# Nanobody design against a Christensenella acetyltransferase

The target is ribosomal protein S18-alanine N-acetyltransferase from Christensenella. Its binding site combines acidic helix residues, aromatic and aliphatic side chains on strands, and loops rich in aromatic rings.

Target sequence: MRALSDVVIRRAERGDLEDIHYCENSSFDLPWSYAMLYDDIIENDNTVYLVVEKDGTIIGYGGMWIILDEAHITNVCILPAYRGRGYAYALMKELNRAAKEHGADAMSLEVRVSNKAALRLYKKCGFSIHGIRKRYYSNNGEDAYVMWTERGPGLEAL

Starting nanobody: EVQLVESGGGLVQPGGSLRLSCAASGFTFRKFFMSWVRQAPGKGLEWIGRIWVGGTAEYNPSLESLVTISRDNSKNTLYLQMNSLRAEDTATYYCARVSRFGRPPSIDDLDYWGQGTTVTVSS

The two are predicted to dock like this:
């Protein structure tokens, strides 16, 4: 068994919220506010949020909504300076494990059709394209792919 | 079975205020984001906003100054407060459940809809 030894992937805590907000603002054109993050991470008991911590610094986070035995990814992001080192993949593996622990038998997400790096990552994680949401992103009118894993116990693709 | 029943519609004078309610049943209300949508006569659906589990709301920017969405999880009830109403706010107002997470929010995220309540803004 091997893991990325230079990071810890753990449940997000209230003390992480400012760093999570920074990650959010650094990664998205339409970022959530601090209040939205507080609501979904602290107030919503149907979610799982994880942080990626390197040397005491939060360098990324990801989360998912667990509903009707499905896990819907809300966000997966790594700060730009830390991308390309396998951290997003490691985060996806931990989200998959958590989804299984919460009884989910499938995961889903939306991704910009132009985001080739994310598409490669998600395909490696066992997601495939199941549909398109036309003109989904309001900032530029871009379509989104709707991606799903295959249904099954343990989310076998990870 | 999932049911959403809107109420509180009716006739209101321009400049007036109205509070709509949506009674939810058949599902665990507190676990779901909820949304309001409206449809003016002869027009398409217009998304109003989405409220999160903990009460945070996000709005259609063109309506943000007009509306406030709130929820009472202990009563399984969703609310829409509308102020300073204009004739153009005449519409059928629908309560809907969010069954799919999306960012940004989309009408395609909504799986169950109420039958709607009609608001008429007229002198």
């Amino acid at each position: 068994m091997r893991a990325l030894s230079d990071v810890v992937i753990r449940r997000a805590e209230r003390g992480d919220l400012e760093d999570i907000h920074y990650c959010e603002n650094s990664s998205f054109d339409l970022p959530w506010s601090y209040a939205m993050l507080y609501d979904d991470i602290i107030e919503n008991d149907n979610t799982v949020y994880l942080v990626v911590e390197k040397d005491g610094t939060i360098i990324g986070y990801g989360g998912m909504w667990i509903i009707l035995d499905e896990a819907h990814i809300t966000n997966v992001c790594i700060l730009p300076a830390y991308r390309g080192r396998g951290y997003a993949y490691a985060l996806m593996k931990e989200l998959n494990r958590a989804a299984k622990e919460h009884g989910a038998d499938a995961m889903s997400l939306e991704v910009r059709v132009s985001n080739k790096a994310a598409l490669r990552l998600y395909k490696k994680c066992g997601f495939s394209i199941h549909g398109i949401r036309k003109r989904y992103y309001s900032n530029n009118g871009e379509d989104a792919y709707v991606m799903w894993t295959e249904r099954g116990p343990g989310l076998e693709a990870l | 079975e999932v049911q959403l029943v809107e109420s509180g519609g009716g006739l209101v004078q321009p400049g007036g205020s109205l509070r709509l309610s949506c009674a939810a049943s058949g599902f665990t209300f507190r676990k779901f984001f909820m949304s309001w949508v409206r449809q003016a006569p002869g027009k398409g659906l217009e998304w109003i906003g989405r409220i999160w589990v903990g009460g945070t709301a996000e709005y259609n920017p063109s309506l943000e100054s007009l509306v406030t969405i709130s929820r009472d999880n202990s009563k399984n009830t969703l609310y829409l407060q509308m102020n300073s109403l204009r004739a153009e706010d005449t519409a059928t107002y629908y309560c809907a459940r969010v069954s799919r997470f999306g960012r940004p929010p989309s009408i395609d995220d909504l799986d169950y809809w109420g039958q709607g309540t009609t608001v008429t803004v007229s002198s």

All structures and outcomes here are computed, so each change in binding is a prediction and not a measurement. Numbering is sequential along each chain, and every replacement is made in the binder.

1. Val53→Arg in CDR2 gives a large predicted loss against the starting design. Valine rests against target Asn44, whereas the arginine variant cannot be placed reliably. A long, charged side chain may not fit here, but there are no new contacts to confirm this.

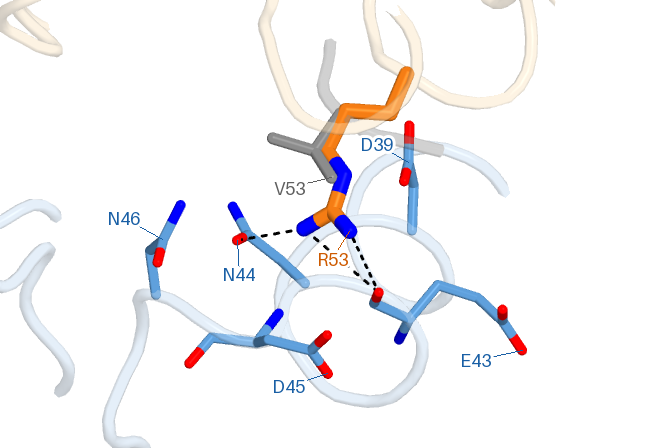
Val53→Arg, with the old side chain in gray, the new one in orange, and target residues including Asp39, Glu43 and Asn44 in blue. Here and below, any dashes link polar atoms that lie close in one sampled model; the discussion ignores those that don't recur across predictions.

2. Val53→Leu comes out far behind in the prediction. Leucine still touches target Asn44, but the backbone of binder Gly55 loses its hydrogen bond to target Asp39. Even this modest extension may displace the neighboring turn.

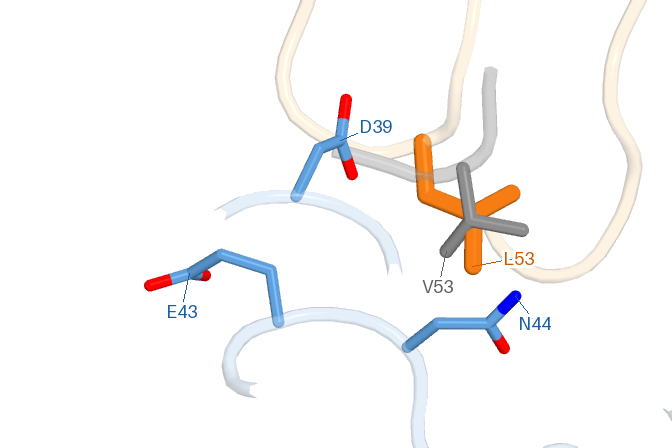
Val53→Leu beside target Asp39, Glu43 and Asn44.

3. Phe33→His in CDR1 leaves the prediction about level and is not kept. Phenylalanine lies against target Trp65, while the smaller, more polar histidine only grazes target Asp40, Asn44 and Trp65. This ring contact appears to contribute little.

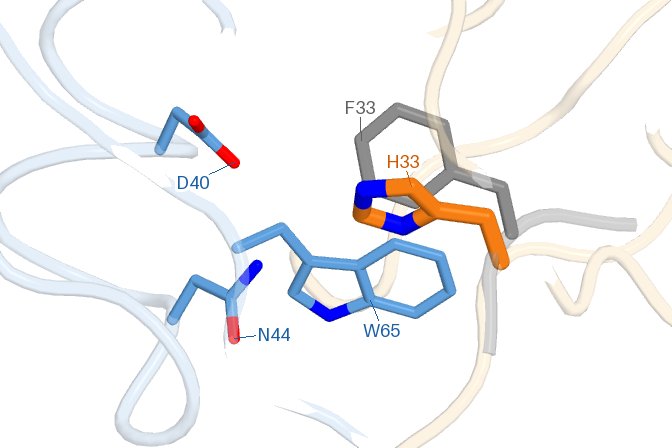
Phe33→His with target Asp40, Asn44 and Trp65.

4. Gly54→Asn in CDR2 and Arg103→Phe in CDR3 together bring a large predicted loss. The glycine backbone hydrogen-bonds to target Asp39. The arginine forms a salt bridge with target Glu24, lies against target Phe28 and Trp32, and hydrogen-bonds to the target's Leu30 backbone. Phenylalanine cannot supply that charge, but the variant has no reliable pose and the two effects cannot be separated.

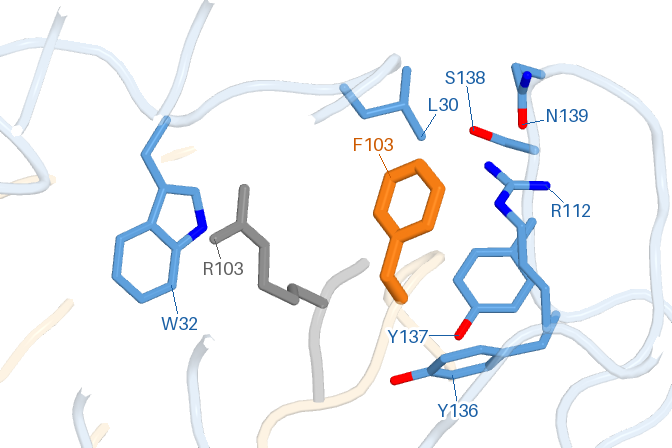
Arg103→Phe, overlaid on the earlier design's pose, near target Leu30, Trp32 and Tyr136.

5. Arg103→Lys is about neutral in the prediction, so arginine stays. Lysine preserves the salt bridge to target Glu24 and the contact with target Trp32, trading target Phe28 and Leu30 for a hydrogen bond to target Asn75. In this design, either long cation seems to serve.

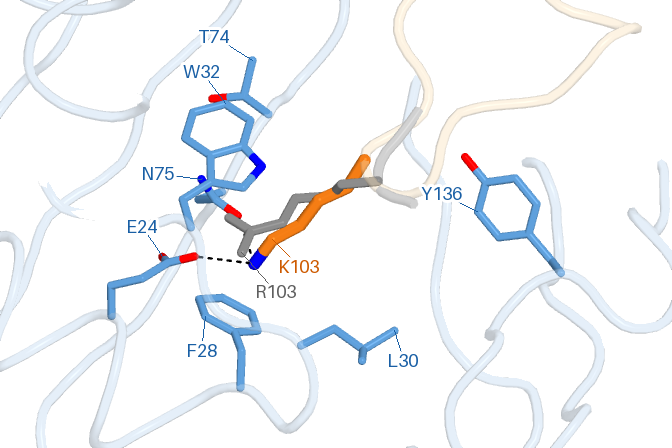
Arg103→Lys among target Glu24, Phe28, Trp32 and Asn75.

6. Arg103→Val is predicted to destabilize the complex greatly. Only the backbone hydrogen bond to target Tyr136 survives, and binder Pro104 loses contact with target Tyr137. Set beside lysine, this suggests that the position needs both reach and positive charge to engage target Glu24.

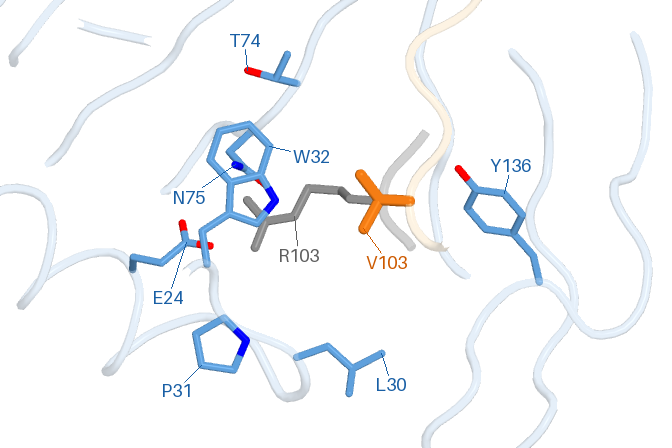
Arg103→Val with target Glu24, Trp32 and Tyr136.

7. Pro104→Arg in CDR3 comes out ahead in the prediction and becomes the running best. Arginine retains the packing and backbone hydrogen bond with target Tyr136, and touches target Leu30 in place of Tyr137. No salt bridge appears, so the benefit may come from its long aliphatic stem or a less constrained backbone.

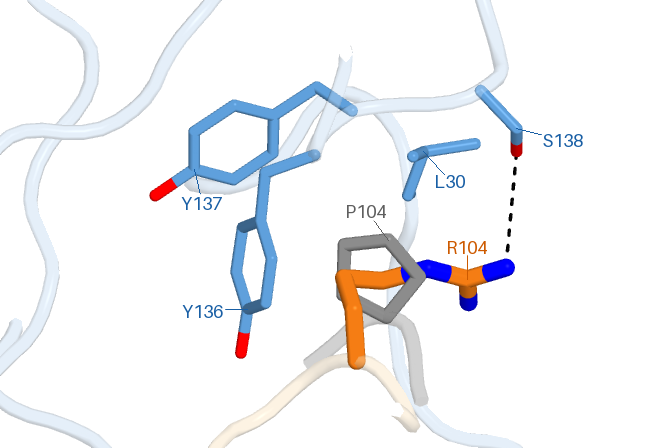
Pro104→Arg beside target Leu30, Tyr136, Tyr137 and Ser138.

8. Val53→Tyr produces a large predicted loss. Tyrosine goes beyond valine's contact with target Asn44, hydrogen-bonding to target Asn44 and Trp65 and touching target Asn46. However, target Asp39 loses its hydrogen bond with binder Gly55 and its packing with binder Thr56. The seating of this turn apparently matters more than the added contacts.

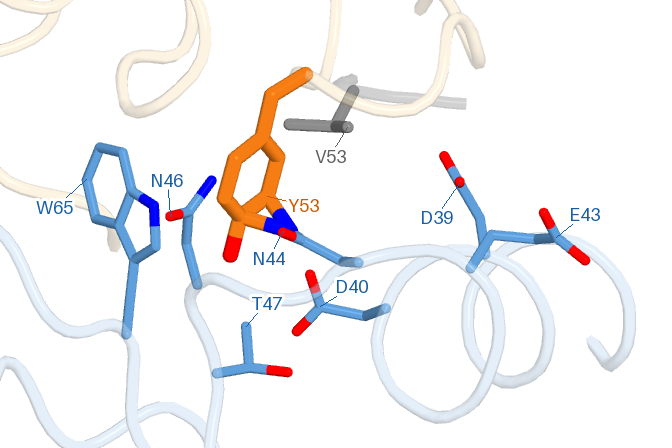
Val53→Tyr with target Asp39, Asn44, Asn46 and Trp65.

9. With Gly55→Val in CDR2, the design falls behind in the prediction. The backbone hydrogen bond to target Asp39 persists, but valine adds no contact, and binder Phe32 parts from target Ile67. A branched residue may strain a turn that suits glycine.

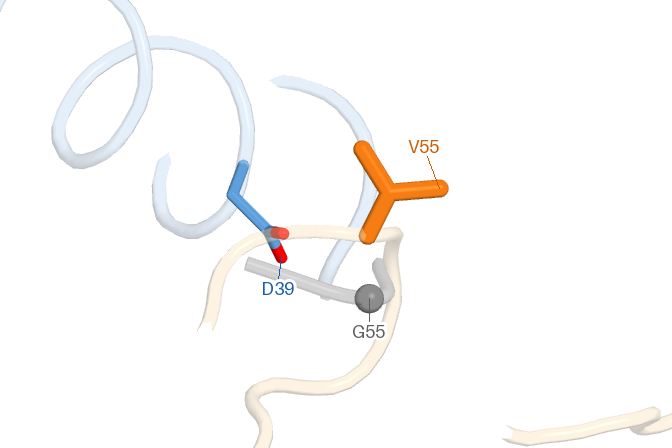
Gly55→Val next to target Asp39.

10. Thr56→Leu in CDR2 and Arg104→Val are together predicted to destabilize the complex. Leucine lies against target Ala35 and Met36 but lacks the hydroxyl that bonds threonine to target Asp39. Valine keeps target Tyr136 but misses target Leu30, and binder Arg103 loses target Phe28. Either replacement could be responsible.

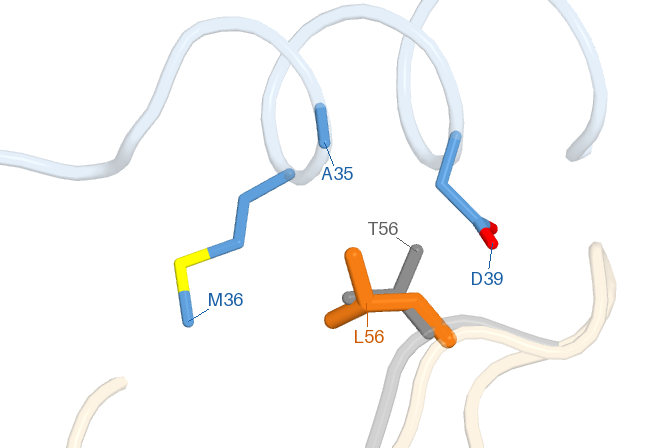
Thr56→Leu against target Ala35, Met36 and Asp39.

11. Arg100→Lys in CDR3 makes little predicted difference and is not carried forward. In the running best, arginine touches target His72 and pairs with target Glu110, but sits near the like charge of target Arg133. Lysine merely brushes target Trp65, and binder Phe32 loses target Ile67. Lost attraction and relieved repulsion may roughly cancel.

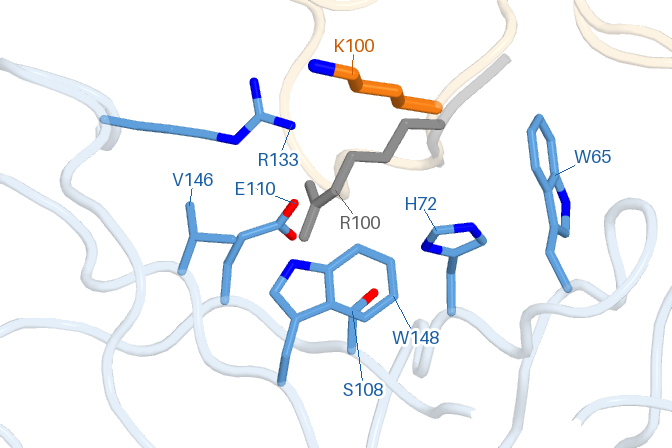
Arg100→Lys with target Trp65, His72, Glu110 and Arg133.

12. Gly54→Ile ends far behind in the prediction. Isoleucine keeps the backbone bond to target Asp39 and adds packing against target Tyr38, Asp39 and Glu43. Yet binder Gly55 loses its own bond to that aspartate, and binder Phe32 leaves target Ile67. Added bulk again seems to unseat the turn.

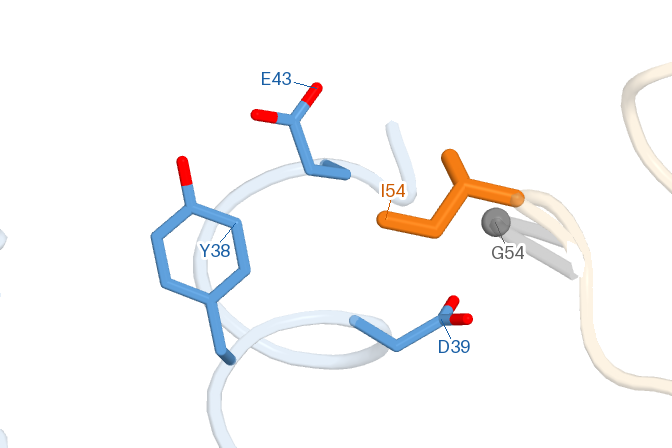
Gly54→Ile beside target Tyr38, Asp39 and Glu43.

13. Trp52→Phe in CDR2 yields a predicted gain and joins Arg104 in the running best. Both rings contact target Trp32, Met36, Asp39 and Asp40. Elsewhere, binder Phe101 exchanges target Trp32 and Thr74 for Ile67, and binder Arg104 gains target Tyr137. The smaller ring may let CDR3 settle differently, though its own contacts do not explain the gain.

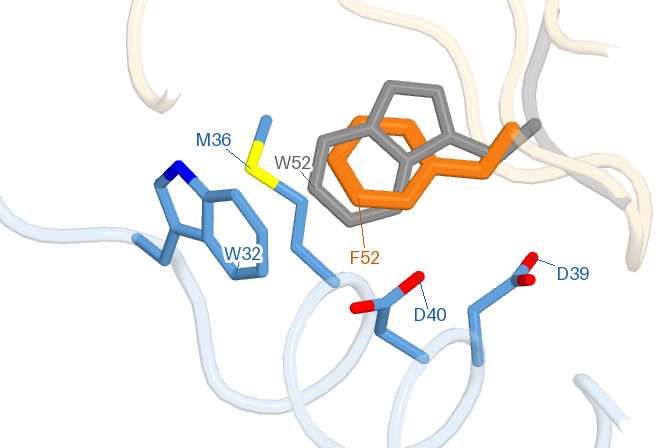
Trp52→Phe against target Trp32, Met36, Asp39 and Asp40.

14. Arg30→Ser in CDR1 and Phe101→Tyr in CDR3 are predicted to stabilize the complex, and both enter the running best. Arginine only skims target Asp45, and serine has no lasting contact. Tyrosine keeps phenylalanine's packing with target Trp65, gives up target Ile67 and His72, touches target Thr74, and hydrogen-bonds to target Asp40 and Asn44. Target Trp65 now meets the binder's Lys31 backbone and Phe32 instead of Phe33, while binder Arg104 bonds to target Ser138. The new hydroxyl plausibly suits the polar groups beside the ring, but neither replacement is tested alone.

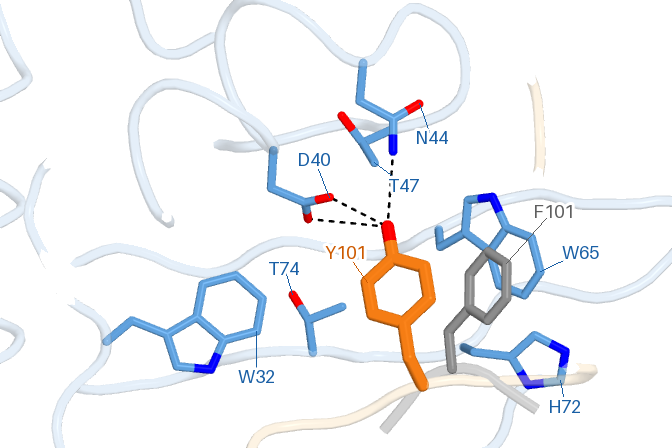
Phe101→Tyr among target Asp40, Asn44, Trp65 and Thr74.

15. Val53→Leu, now made in the updated running best, gives a predicted loss. Leucine keeps target Asn44 and reaches target Trp65, which regains binder Phe33 but loses binder Lys31 and Phe32. Binder Tyr101 picks up target Ile67 and His72 while losing its hydrogen bond to target Asp40. As before, a larger residue here seems to disturb its neighbors.

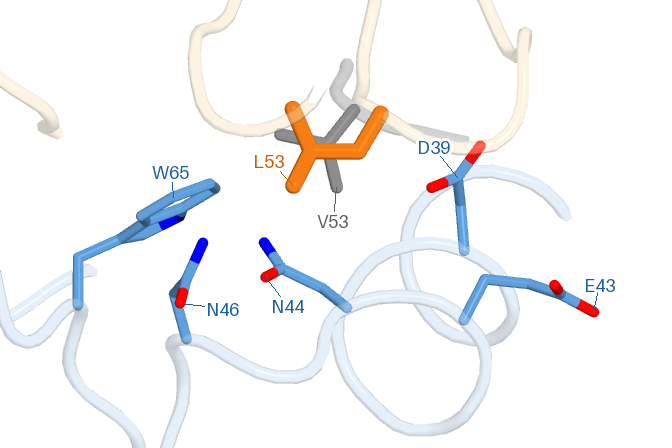
Val53→Leu with target Asp39, Asn44 and Trp65.

16. Arg103→Lys, repeated in this background, comes out behind in the prediction. The salt bridge to target Glu24 remains, but the bond to the target's Leu30 backbone goes. Arginine now bonds to target Asn75 itself, so lysine offers no compensation there. Binder Lys31 and Phe32 also lose target Trp65, and binder Tyr101 loses its bond to target Asn44. A replacement that is neutral in one design can thus be costly in another.

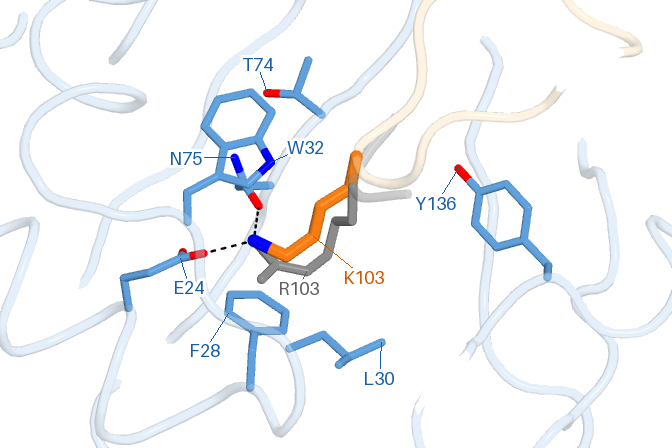
Arg103→Lys beside target Glu24, Leu30, Trp32 and Asn75.

The overall best is the design from trial 14, which carries Arg30→Ser, Trp52→Phe, Phe101→Tyr and Pro104→Arg. It comes out far ahead of the start in the prediction, with a confidently modelled interface.

Final nanobody: EVQLVESGGGLVQPGGSLRLSCAASGFTFSKFFMSWVRQAPGKGLEWIGRIFVGGTAEYNPSLESLVTISRDNSKNTLYLQMNSLRAEDTATYYCARVSRYGRRPSIDDLDYWGQGTTVTVSS

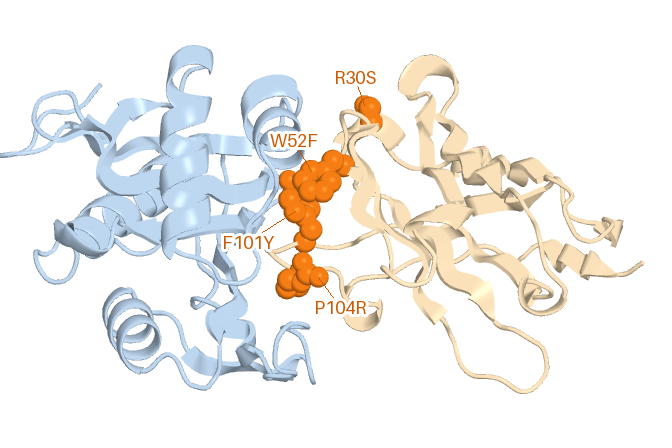
The whole final complex, with the target in pale blue, the binder in pale orange, and side chains that differ from the start as orange spheres.

Against this target, the predictions favor a compact CDR2 turn seated on target Asp39. In the binder, that means glycines at 54 and 55 for backbone hydrogen bonds, valine at 53, and probably the hydroxyl of Thr56. Phenylalanine is preferred over tryptophan at 52.

In CDR3, they favor arginine at 103 to reach target Glu24 and nearby hydrogen-bond partners, and arginine over proline at 104 along target Leu30 and Tyr136. Tyrosine at 101 appears to suit target Asp40, Asn44 and Trp65, although its support is shared with binder Ser30. Binder positions 33 and 100 tolerate the replacements tried. The changes to avoid are a short, uncharged residue at 103 and extra bulk at 53 to 55, even when that bulk makes new contacts.